The binder covers a patch of bacterial ribosome-binding factor A where beta strands lie between helices and loops. The strands offer hydrophobic side chains, threonines and backbone groups, while charged residues line the rim.

Target sequence: MRRVDEAVRQVIGDAVAGDLKDPRVGFVTVTDVRTSADLRQSRVYVSVLGRSGRPSNQAERETTLEGLRSAHGFLQGRLAGELRLKRTPTLEFLYDETTDRALRVDELIAQEEPS

The starting design is an 81-residue minibinder that meets this surface with its second and third helices.

Starting sequence: MEKEIKRLEKEFKRATKEFNRQVKEYAKRGTEESERIIRILRLILETIQKKVKKAQDDPELLKETLQGAVKNTKLLTKALQ

Predicted structure:
């Protein structure tokens, strides 16, 4: 399944970075994919950057997730066309909290230390 | 404008080099968690680089995109510290 996960990550990652035209989907990186053993569902984890060099807020994350969900048919169609799987999985979009944990502490320190 | 774009391009290259340097230091931890964090941050940097590449034909957009790219790359580096 790691091979399928990486293939899905590359296809969906490229589509959300370049091909998706929904203004709700901002600065998005696909960071991980976990596909079920029966190939019926892929969990797609995304990271969302803030626009001004700060971590995204909850509203930006929720707006981005909604835009991705609205684009499900387009993204799944792209996946079907490129991977030629016996069954094309449905996509579930989830926020990748690893990035938040890694960035949150450092951002707080930087904001509280005026030069 | 050309002068400021060139300055920002140098700054982005410098920030990217510092990120890569900090990745090497962070990798010494040798844990699955540290490796996952490195992979994720590199994927985010790739997104930043793609956005700069797409802006190349519009100087005003390129300037704005580079300003964000420098700040965001420095933010990624701070996550490794």
């Amino acid at each position: 399944m790691r091979r399928v996960d990486e293939a899905v990550r590359q296809v969906i990652g490229d589509a959300v970075a370049g091909d998706l035209k929904d203004p709700r989907v901002g600065f998005v990186t696909v960071t991980d994919v976990r596909t079920s053993a029966d190939l019926r569902q892929s969990r797609v984890y995304v990271s969302v950057l803030g626009r001004s060099g700060r971590p995204s807020n909850q509203a930006e994350r929720e707006t981005t997730l909604e835009g991705l969900r609205s684009a499900h048919g387009f993204l799944q169609g792209r996946l079907a066309g490129e991977l030629r799987l016996k069954r094309t999985p449905t996509l579930e979009f989830l926020y990748d909290e690893t990035t938040d944990r890694a960035l949150r502490v450092d951002e707080l320190i930087a904001q509280e230390e005026p030069s | 404008m050309e002068k400021e774009i060139k300055r920002l391009e140098k700054e982005f290259k410098r920030a990217t080099k510092e990120f890569n340097r900090q990745v090497k230091e962070y990798a010494k931890r040798g844990t699955e968690e540290s490796e996952r964090i490195i992979r994720i941050l590199r994927l985010i940097l790739e997104t930043i680089q793609k956005k700069v590449k797409k802006a190349q034909d519009d100087p005003e957009l390129l300037k704005e995109t580079l300003q964000g790219a420098v700040k965001n790359t420095k933010l990624l580096t701070k996550a490794l510290q």

All structures and effects on binding described here come from computation, and none is measured. Every swap is made in the binder, on the best design so far.

## Design 1: Lys78→Arg

Lys78, on helix 3, has no steady contact with the target. Swapping it for arginine leaves predicted binding about the same. Arg78 forms a salt bridge with target Asp106, but an exposed ion pair may gain little over contact with water. The starting design stays.

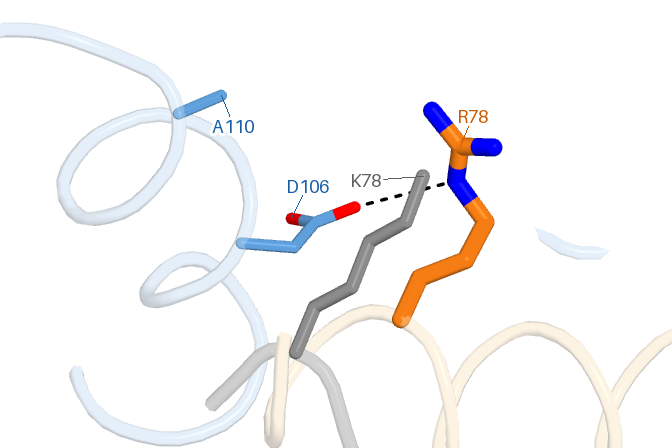
Lys78→Arg, with the old side chain in gray, the new one in orange, and target Asp106 and Ala110 in blue. Throughout, dashed lines are the polar contacts of just the one model drawn; some don't hold up in repeat predictions, and the text doesn't count them.

## Design 2: Ile44→Met and Lys51→Tyr

On helix 2, Ile44 rests against target Thr29 and Leu49, and Lys51 against target Phe27. Together, the swaps are predicted to improve binding greatly, and both are carried forward.

Met44 keeps the old contacts and also reaches target Thr99 and Leu103, while Tyr51 touches target Ala17 as well as Phe27. Elsewhere, binder Thr65 meets target Phe27, and binder Arg36 stops packing against target Thr98. Flexible methionine and a broad aromatic ring probably fill the space between strands and helices better, though this design cannot divide the credit.

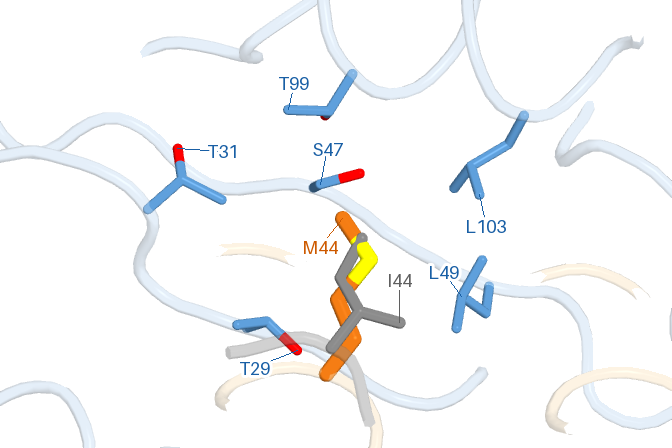
Ile44→Met among target Thr29, Leu49, Thr99 and Leu103.

## Design 3: Asn72→Asp and Ala79→Glu

On helix 3, Asn72 touches target Leu49 and hydrogen-bonds to the backbone of target Gly50, while Ala79 lies against target Leu103. With both made acidic, the design is a far poorer predicted binder and is dropped. It cannot be placed reliably on the target, so its contacts are unknown. Pressing a charge against leucine could be costly, but either swap might be responsible.

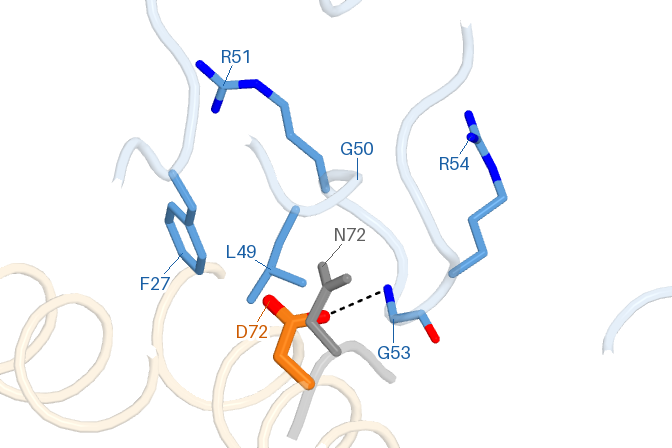
Asn72→Asp beside target Phe27, Leu49, Gly50 and Arg51.

## Design 4: Glu64→Asp and Ala69→Tyr

Glu64 forms a salt bridge from helix 3 to target Arg51, and Ala69 grazes target Phe27. This pair is predicted to impair binding severely and is not kept. Asp64 preserves the salt bridge, and Tyr69 finds no steady partner, so the contacts do not explain so large a loss. The bulky ring may disturb the binder's own packing.

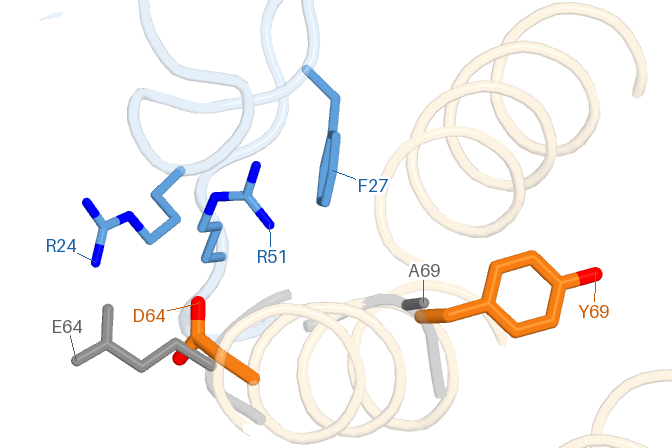
Glu64→Asp and Ala69→Tyr with target Arg24, Phe27 and Arg51.

## Design 5: Ile40→Val

Ile40, on helix 2, sits against target Thr99. Trimming it to valine gives a poorer predicted binder, so isoleucine stays. Val40 still touches that threonine, but binder Met44 no longer does. The extra carbon of isoleucine may help support its neighbor one turn along the helix.

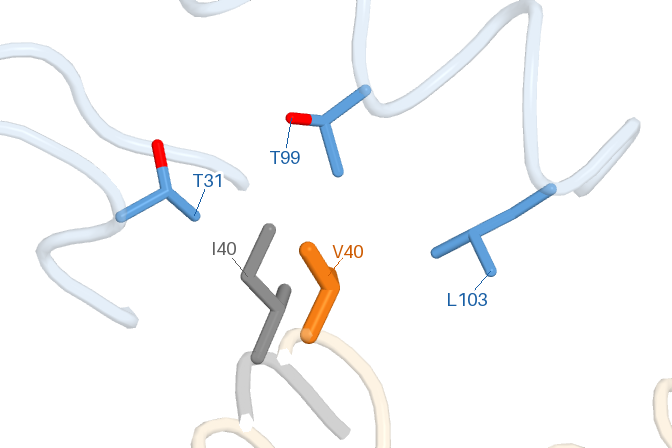
Ile40→Val near target Thr31, Thr99 and Leu103.

## Design 6: Gly68→Glu

Gly68, on helix 3, only brushes target Phe27 and Arg51. Glutamate here is predicted to impair binding and is set aside. Yet Glu68 packs against both residues and hydrogen-bonds to the backbone of target Ser52, while binder Leu75 and Leu76 gain contacts with target Arg54 and Leu49, respectively. Crowding, or the cost of stripping water from a carboxylate, may outweigh these additions.

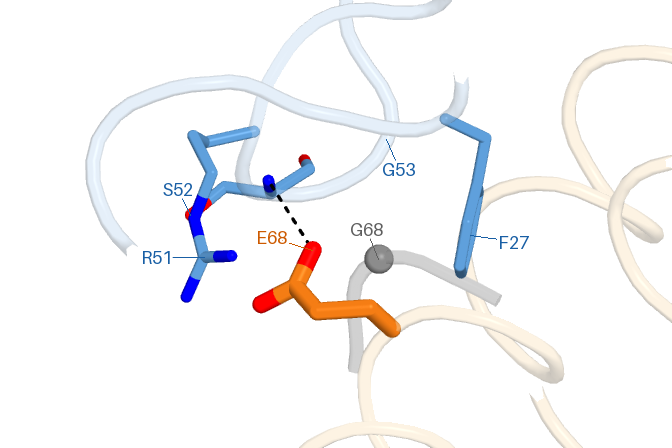
Gly68→Glu with target Phe27, Arg51, Ser52 and Gly53.

## Design 7: Thr47→Ser

Thr47, on helix 2, touches target Phe27 and hydrogen-bonds to target Thr29. Serine makes a better predicted binder, which becomes the best design so far.

The binder's Ser47 keeps that bond, packs against target Thr29 and adds a hydrogen bond to the backbone of target Val28. Farther away, binder Gln81 gains a backbone hydrogen bond with target Arg104. Losing the methyl group probably lets the hydroxyl settle closer to the strand.

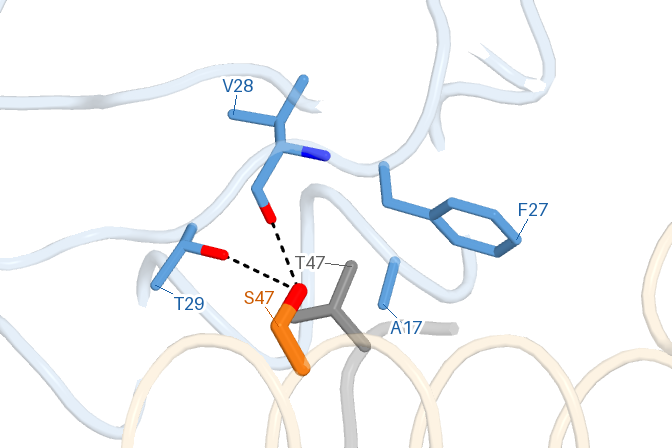
Thr47→Ser beside target Ala17, Phe27, Val28 and Thr29.

## Design 8: Arg39→Lys

Arg39 reaches from helix 2 to hydrogen-bond with the backbone of target Thr31. Lysine is predicted to make little difference to binding and is not adopted. Lys39 has no lasting target contact, which suggests that the arginine's bond contributes little.

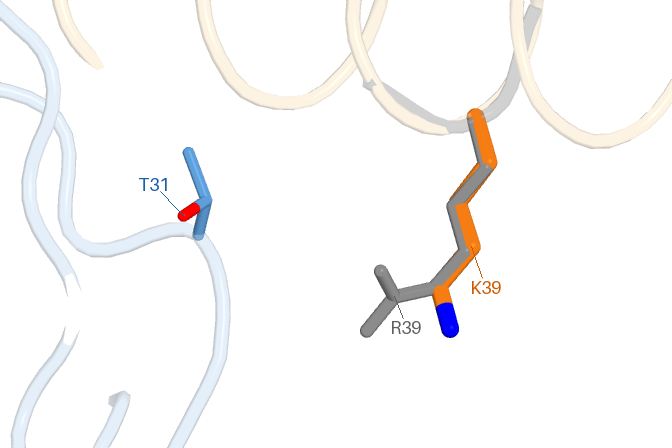
Arg39→Lys near target Thr31.

## Design 9: Met44→Ile and Gly68→Ala

Met44 spans target Thr29, Leu49, Thr99 and Leu103, while Gly68 skims target Phe27 and Arg51. The swaps yield a poorer predicted binder, and neither is kept.

Ala68 packs against the residues that glycine skimmed, but Ile44 reaches only target Thr29 and Leu49. Binder Ile37 and Ile40 also lose target Ala102, and binder Ala79 loses target Leu103. A looser fit against that target helix is a plausible cause, although crowding by Ala68 may contribute.

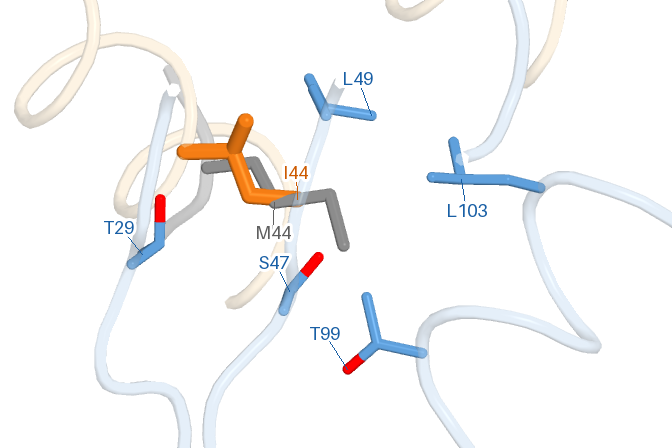
Met44→Ile among target Thr29, Leu49, Thr99 and Leu103.

## Design 10: Tyr51→Phe

Tyr51 lies against target Ala17 and Phe27 and hydrogen-bonds to the backbone of target Val28. Removing its hydroxyl is predicted to impair binding, so tyrosine remains. Phe51 retains the packing but loses the hydrogen bond, which points to that bond as a useful part of the interface.

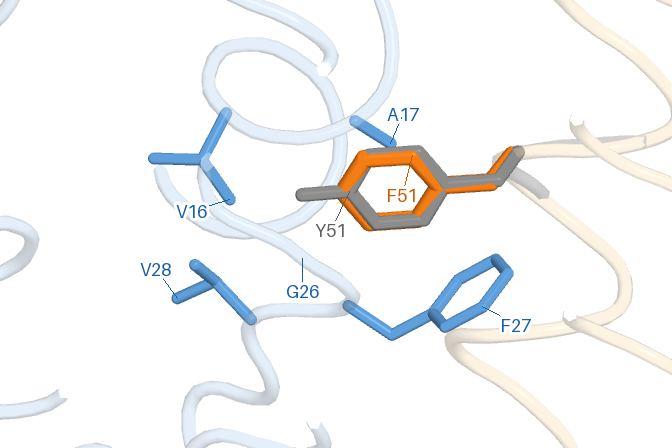
Tyr51→Phe with target Ala17, Phe27 and Val28.

## Design 11: Leu41→Ile and Lys78→Glu

Leu41, on helix 2, lightly touches target Ala102 and Leu103, and Lys78 now rests on target Leu108. The result is a poorer predicted binder and is discarded.

Ile41 has no steady target contact, and Glu78 only grazes target Ile109. Binder Ile37 and Ile40 lose target Ala102, and Ile40 also loses target Thr99. Branching near the backbone may shift helix 2, or the new negative charge may suit this acidic stretch of the target poorly.

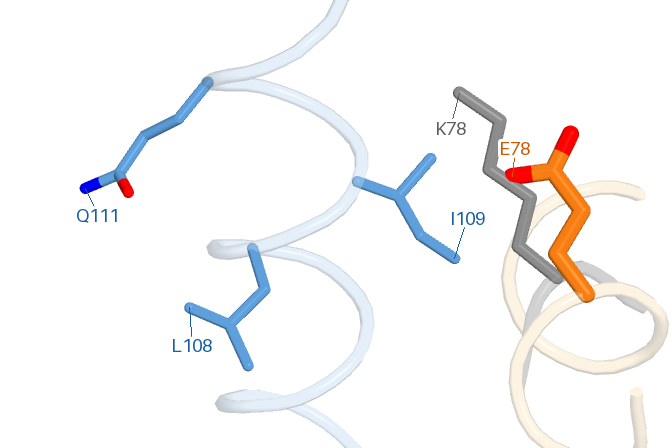
Lys78→Glu near target Leu108, Ile109 and Gln111.

## Design 12: Tyr51→Ile and Lys54→Thr

Tyr51 contacts target Ala17, Phe27 and Val28, and one turn along, Lys54 lies over target Ala17 and Gly18. These swaps are predicted to impair binding and are left behind.

Ile51 keeps the packing but cannot bond to target Val28, and Thr54 touches target Gly18 and Lys21. Binder Ile40 and Met44 lose target Thr99, and binder Asn72 loses target Phe27. The missing tyrosine hydroxyl is a likely contributor, as in design 10.

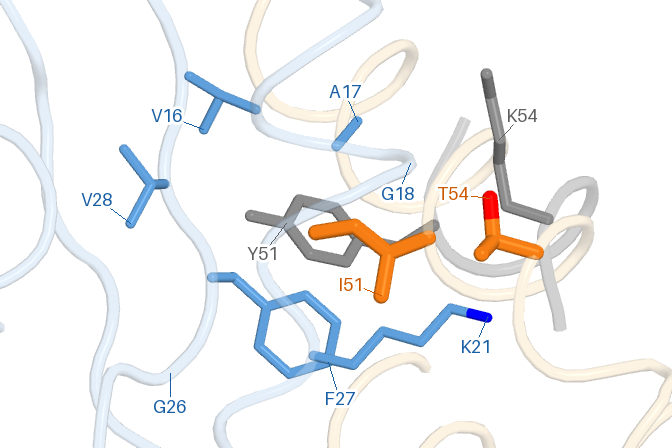
Tyr51→Ile and Lys54→Thr with target Ala17, Gly18, Lys21, Phe27 and Val28.

## Design 13: Leu43→His and Gly68→Tyr

Leu43, on helix 2, covers target Thr31, and Gly68 sits just within reach of target Phe27 and Arg51. This combination is a much poorer predicted binder and is rejected.

His43 touches target Arg9 instead, and Tyr68 presses on target Phe27 and Arg51. Binder Lys71 loses target Ser52, and binder Asn72 loses target Phe27. The large ring may wedge helix 3 away, and the lost leucine contact could add to the cost.

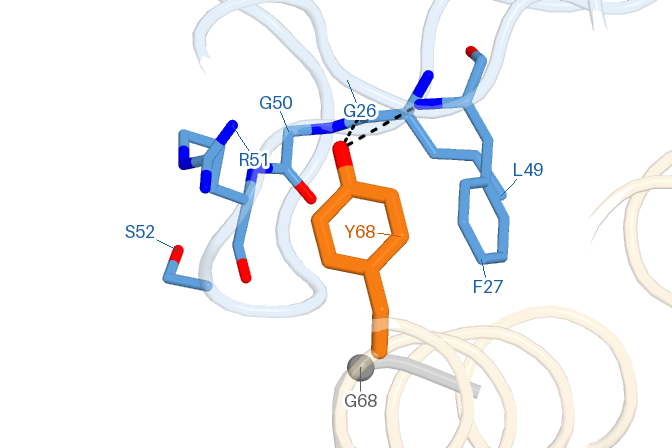
Gly68→Tyr beside target Phe27, Leu49, Arg51 and Ser52.

## Design 14: Thr65→Tyr

Thr65, on helix 3, touches target Phe27. Predicted binding is essentially unchanged with tyrosine, so threonine stays. Tyr65 meets the same residue and gains no other partner, suggesting that its extra bulk goes largely unused.

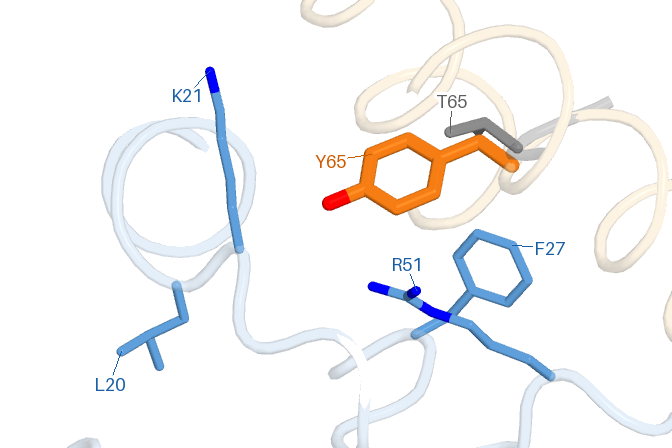
Thr65→Tyr near target Leu20, Lys21, Phe27 and Arg51.

## Design 15: Lys78→Arg

This swap recurs in a setting where Lys78 leans on target Leu108. It is predicted neither to improve nor to impair binding appreciably, and lysine is retained. Arg78 trades that packing for a backbone hydrogen bond with target Arg104, apparently an even exchange.

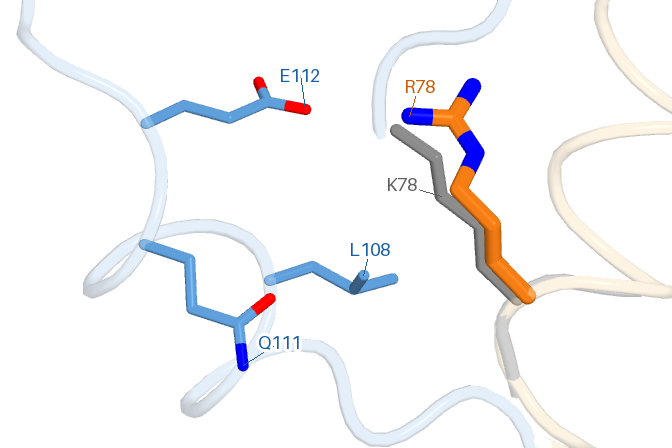
Lys78→Arg with target Leu108, Gln111 and Glu112.

## Design 16: Glu64→Ser and Leu76→Lys

Glu64 now only brushes target Arg51, and Leu76, also on helix 3, lies at the fringe of target Leu49 and Leu103. The pair is predicted to impair binding and is not carried forward.

Both new residues keep those faint contacts, but binder Ile40, Ala79 and Gln81 lose their respective contacts with target Ala102, Leu103 and Arg104. A charged lysine in hydrophobic surroundings may unsettle this end of the interface, though the serine's share is unknown.

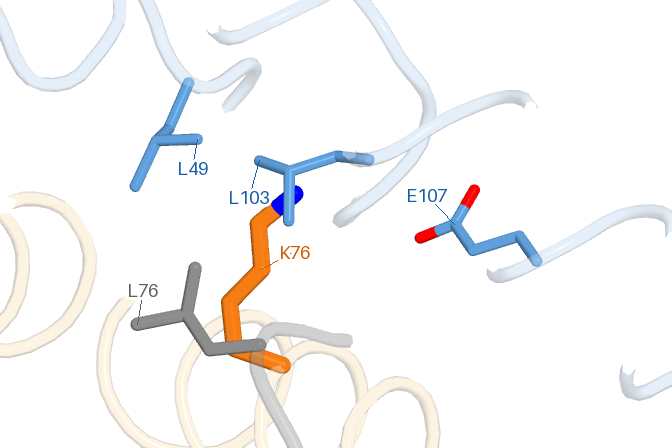
Leu76→Lys near target Leu49, Leu103 and Glu107.

## Design 17: Leu43→Gly and Leu75→Tyr

Leu43 rests on target Thr31, and Leu75, on helix 3, on target Leu108. Swapping both produces a far poorer predicted binder, so the leucines stay.

Gly43 scarcely reaches target Thr29, Tyr75 lies against target Gly53, and binder Gln81 loses its bond with target Arg104. Glycine removes a packing surface and tends to destabilize helices, which could explain the loss, but the tyrosine may also fit badly.

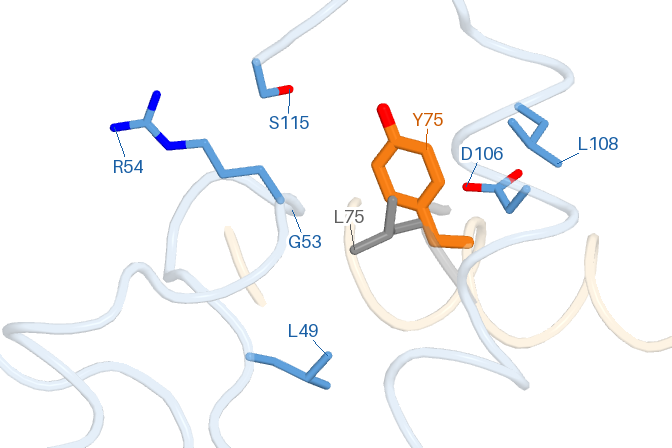
Leu75→Tyr among target Leu49, Gly53, Arg54 and Leu108.

## Design 18: Lys54→Tyr and Asn72→Asp

Lys54 touches target Ala17 and Gly18. Asn72 touches target Phe27 and Leu49 and bonds to the backbone of target Gly50. Together, the swaps are predicted to improve binding, and both are kept.

Tyr54 retains the lysine's contacts and adds packing and a hydrogen bond with target Asp14. Asp72 extends its packing to target Arg51 and now hydrogen-bonds to the backbone of target Arg51, Ser52 and Gly53. Binder Leu75 gains target Gly53 and Pro55, while binder Ser47 loses its bond to target Thr29.

A carboxylate is well suited to a loop's backbone NH groups, but either swap could supply the gain. Since Asp72 is accommodated here, Ala79→Glu becomes the likelier cause of the loss in design 3, although the designs differ elsewhere too.

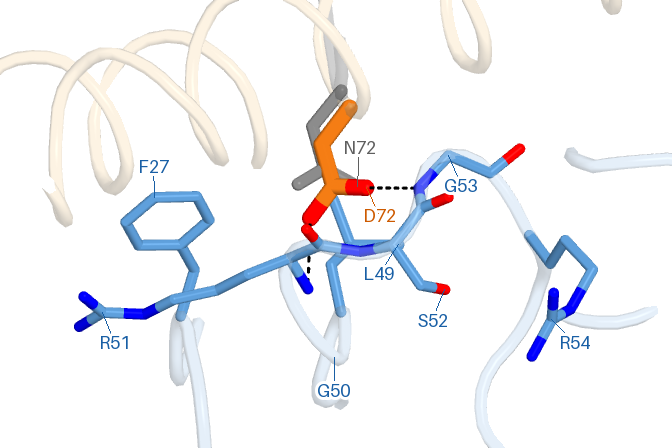
Asn72→Asp with target Phe27, Leu49, Arg51, Ser52 and Gly53.

## What this target asks of a binder

Design 18 is the best overall and a far better predicted binder than the start. It carries Ile44→Met, Thr47→Ser, Lys51→Tyr, Lys54→Tyr and Asn72→Asp.

Final sequence: MEKEIKRLEKEFKRATKEFNRQVKEYAKRGTEESERIIRILRLMLESIQKYVKYAQDDPELLKETLQGAVKDTKLLTKALQ

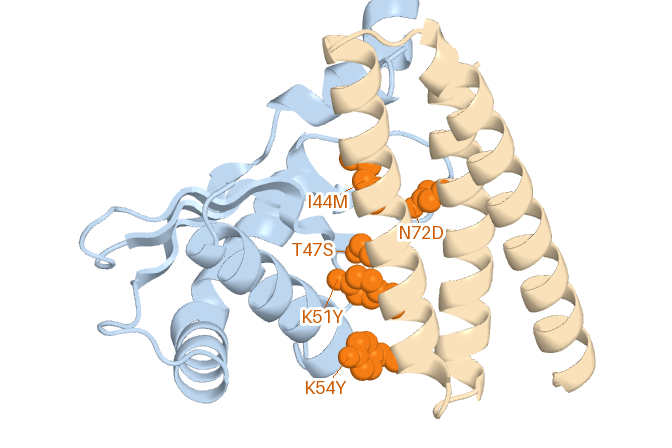
The final complex, with the target in pale blue, the binder in pale orange and the side chains that differ from the start as orange spheres.

On binder helix 2, the predictions favor hydrophobic side chains at Ile40, Leu43 and Met44, with the long methionine bridging the target's strands and the helix bearing its Leu103. Beside them, they favor hydroxyls that reach the backbone of target Val28, on a small Ser47 and an aromatic Tyr51. Single swaps support the choices at positions 40, 47 and 51 most directly.

Binder Tyr54 and Asp72 are favored as a pair, one meeting target Asp14 and the other the backbone of the target loop from Arg51 to Gly53. Helix 3 appears to do best with glycine at position 68 and, less certainly, small or aliphatic residues at 69, 75, 76 and 79. Conservative swaps at 39 and 78, or a ring at 65, change little.

The predictions argue against trimming the hydrophobic patch, removing the hydroxyl of binder Tyr51, filling the space at binder Gly68 and, more tentatively, placing charges next to target Leu103. Added contacts alone do not ensure a better predicted binder.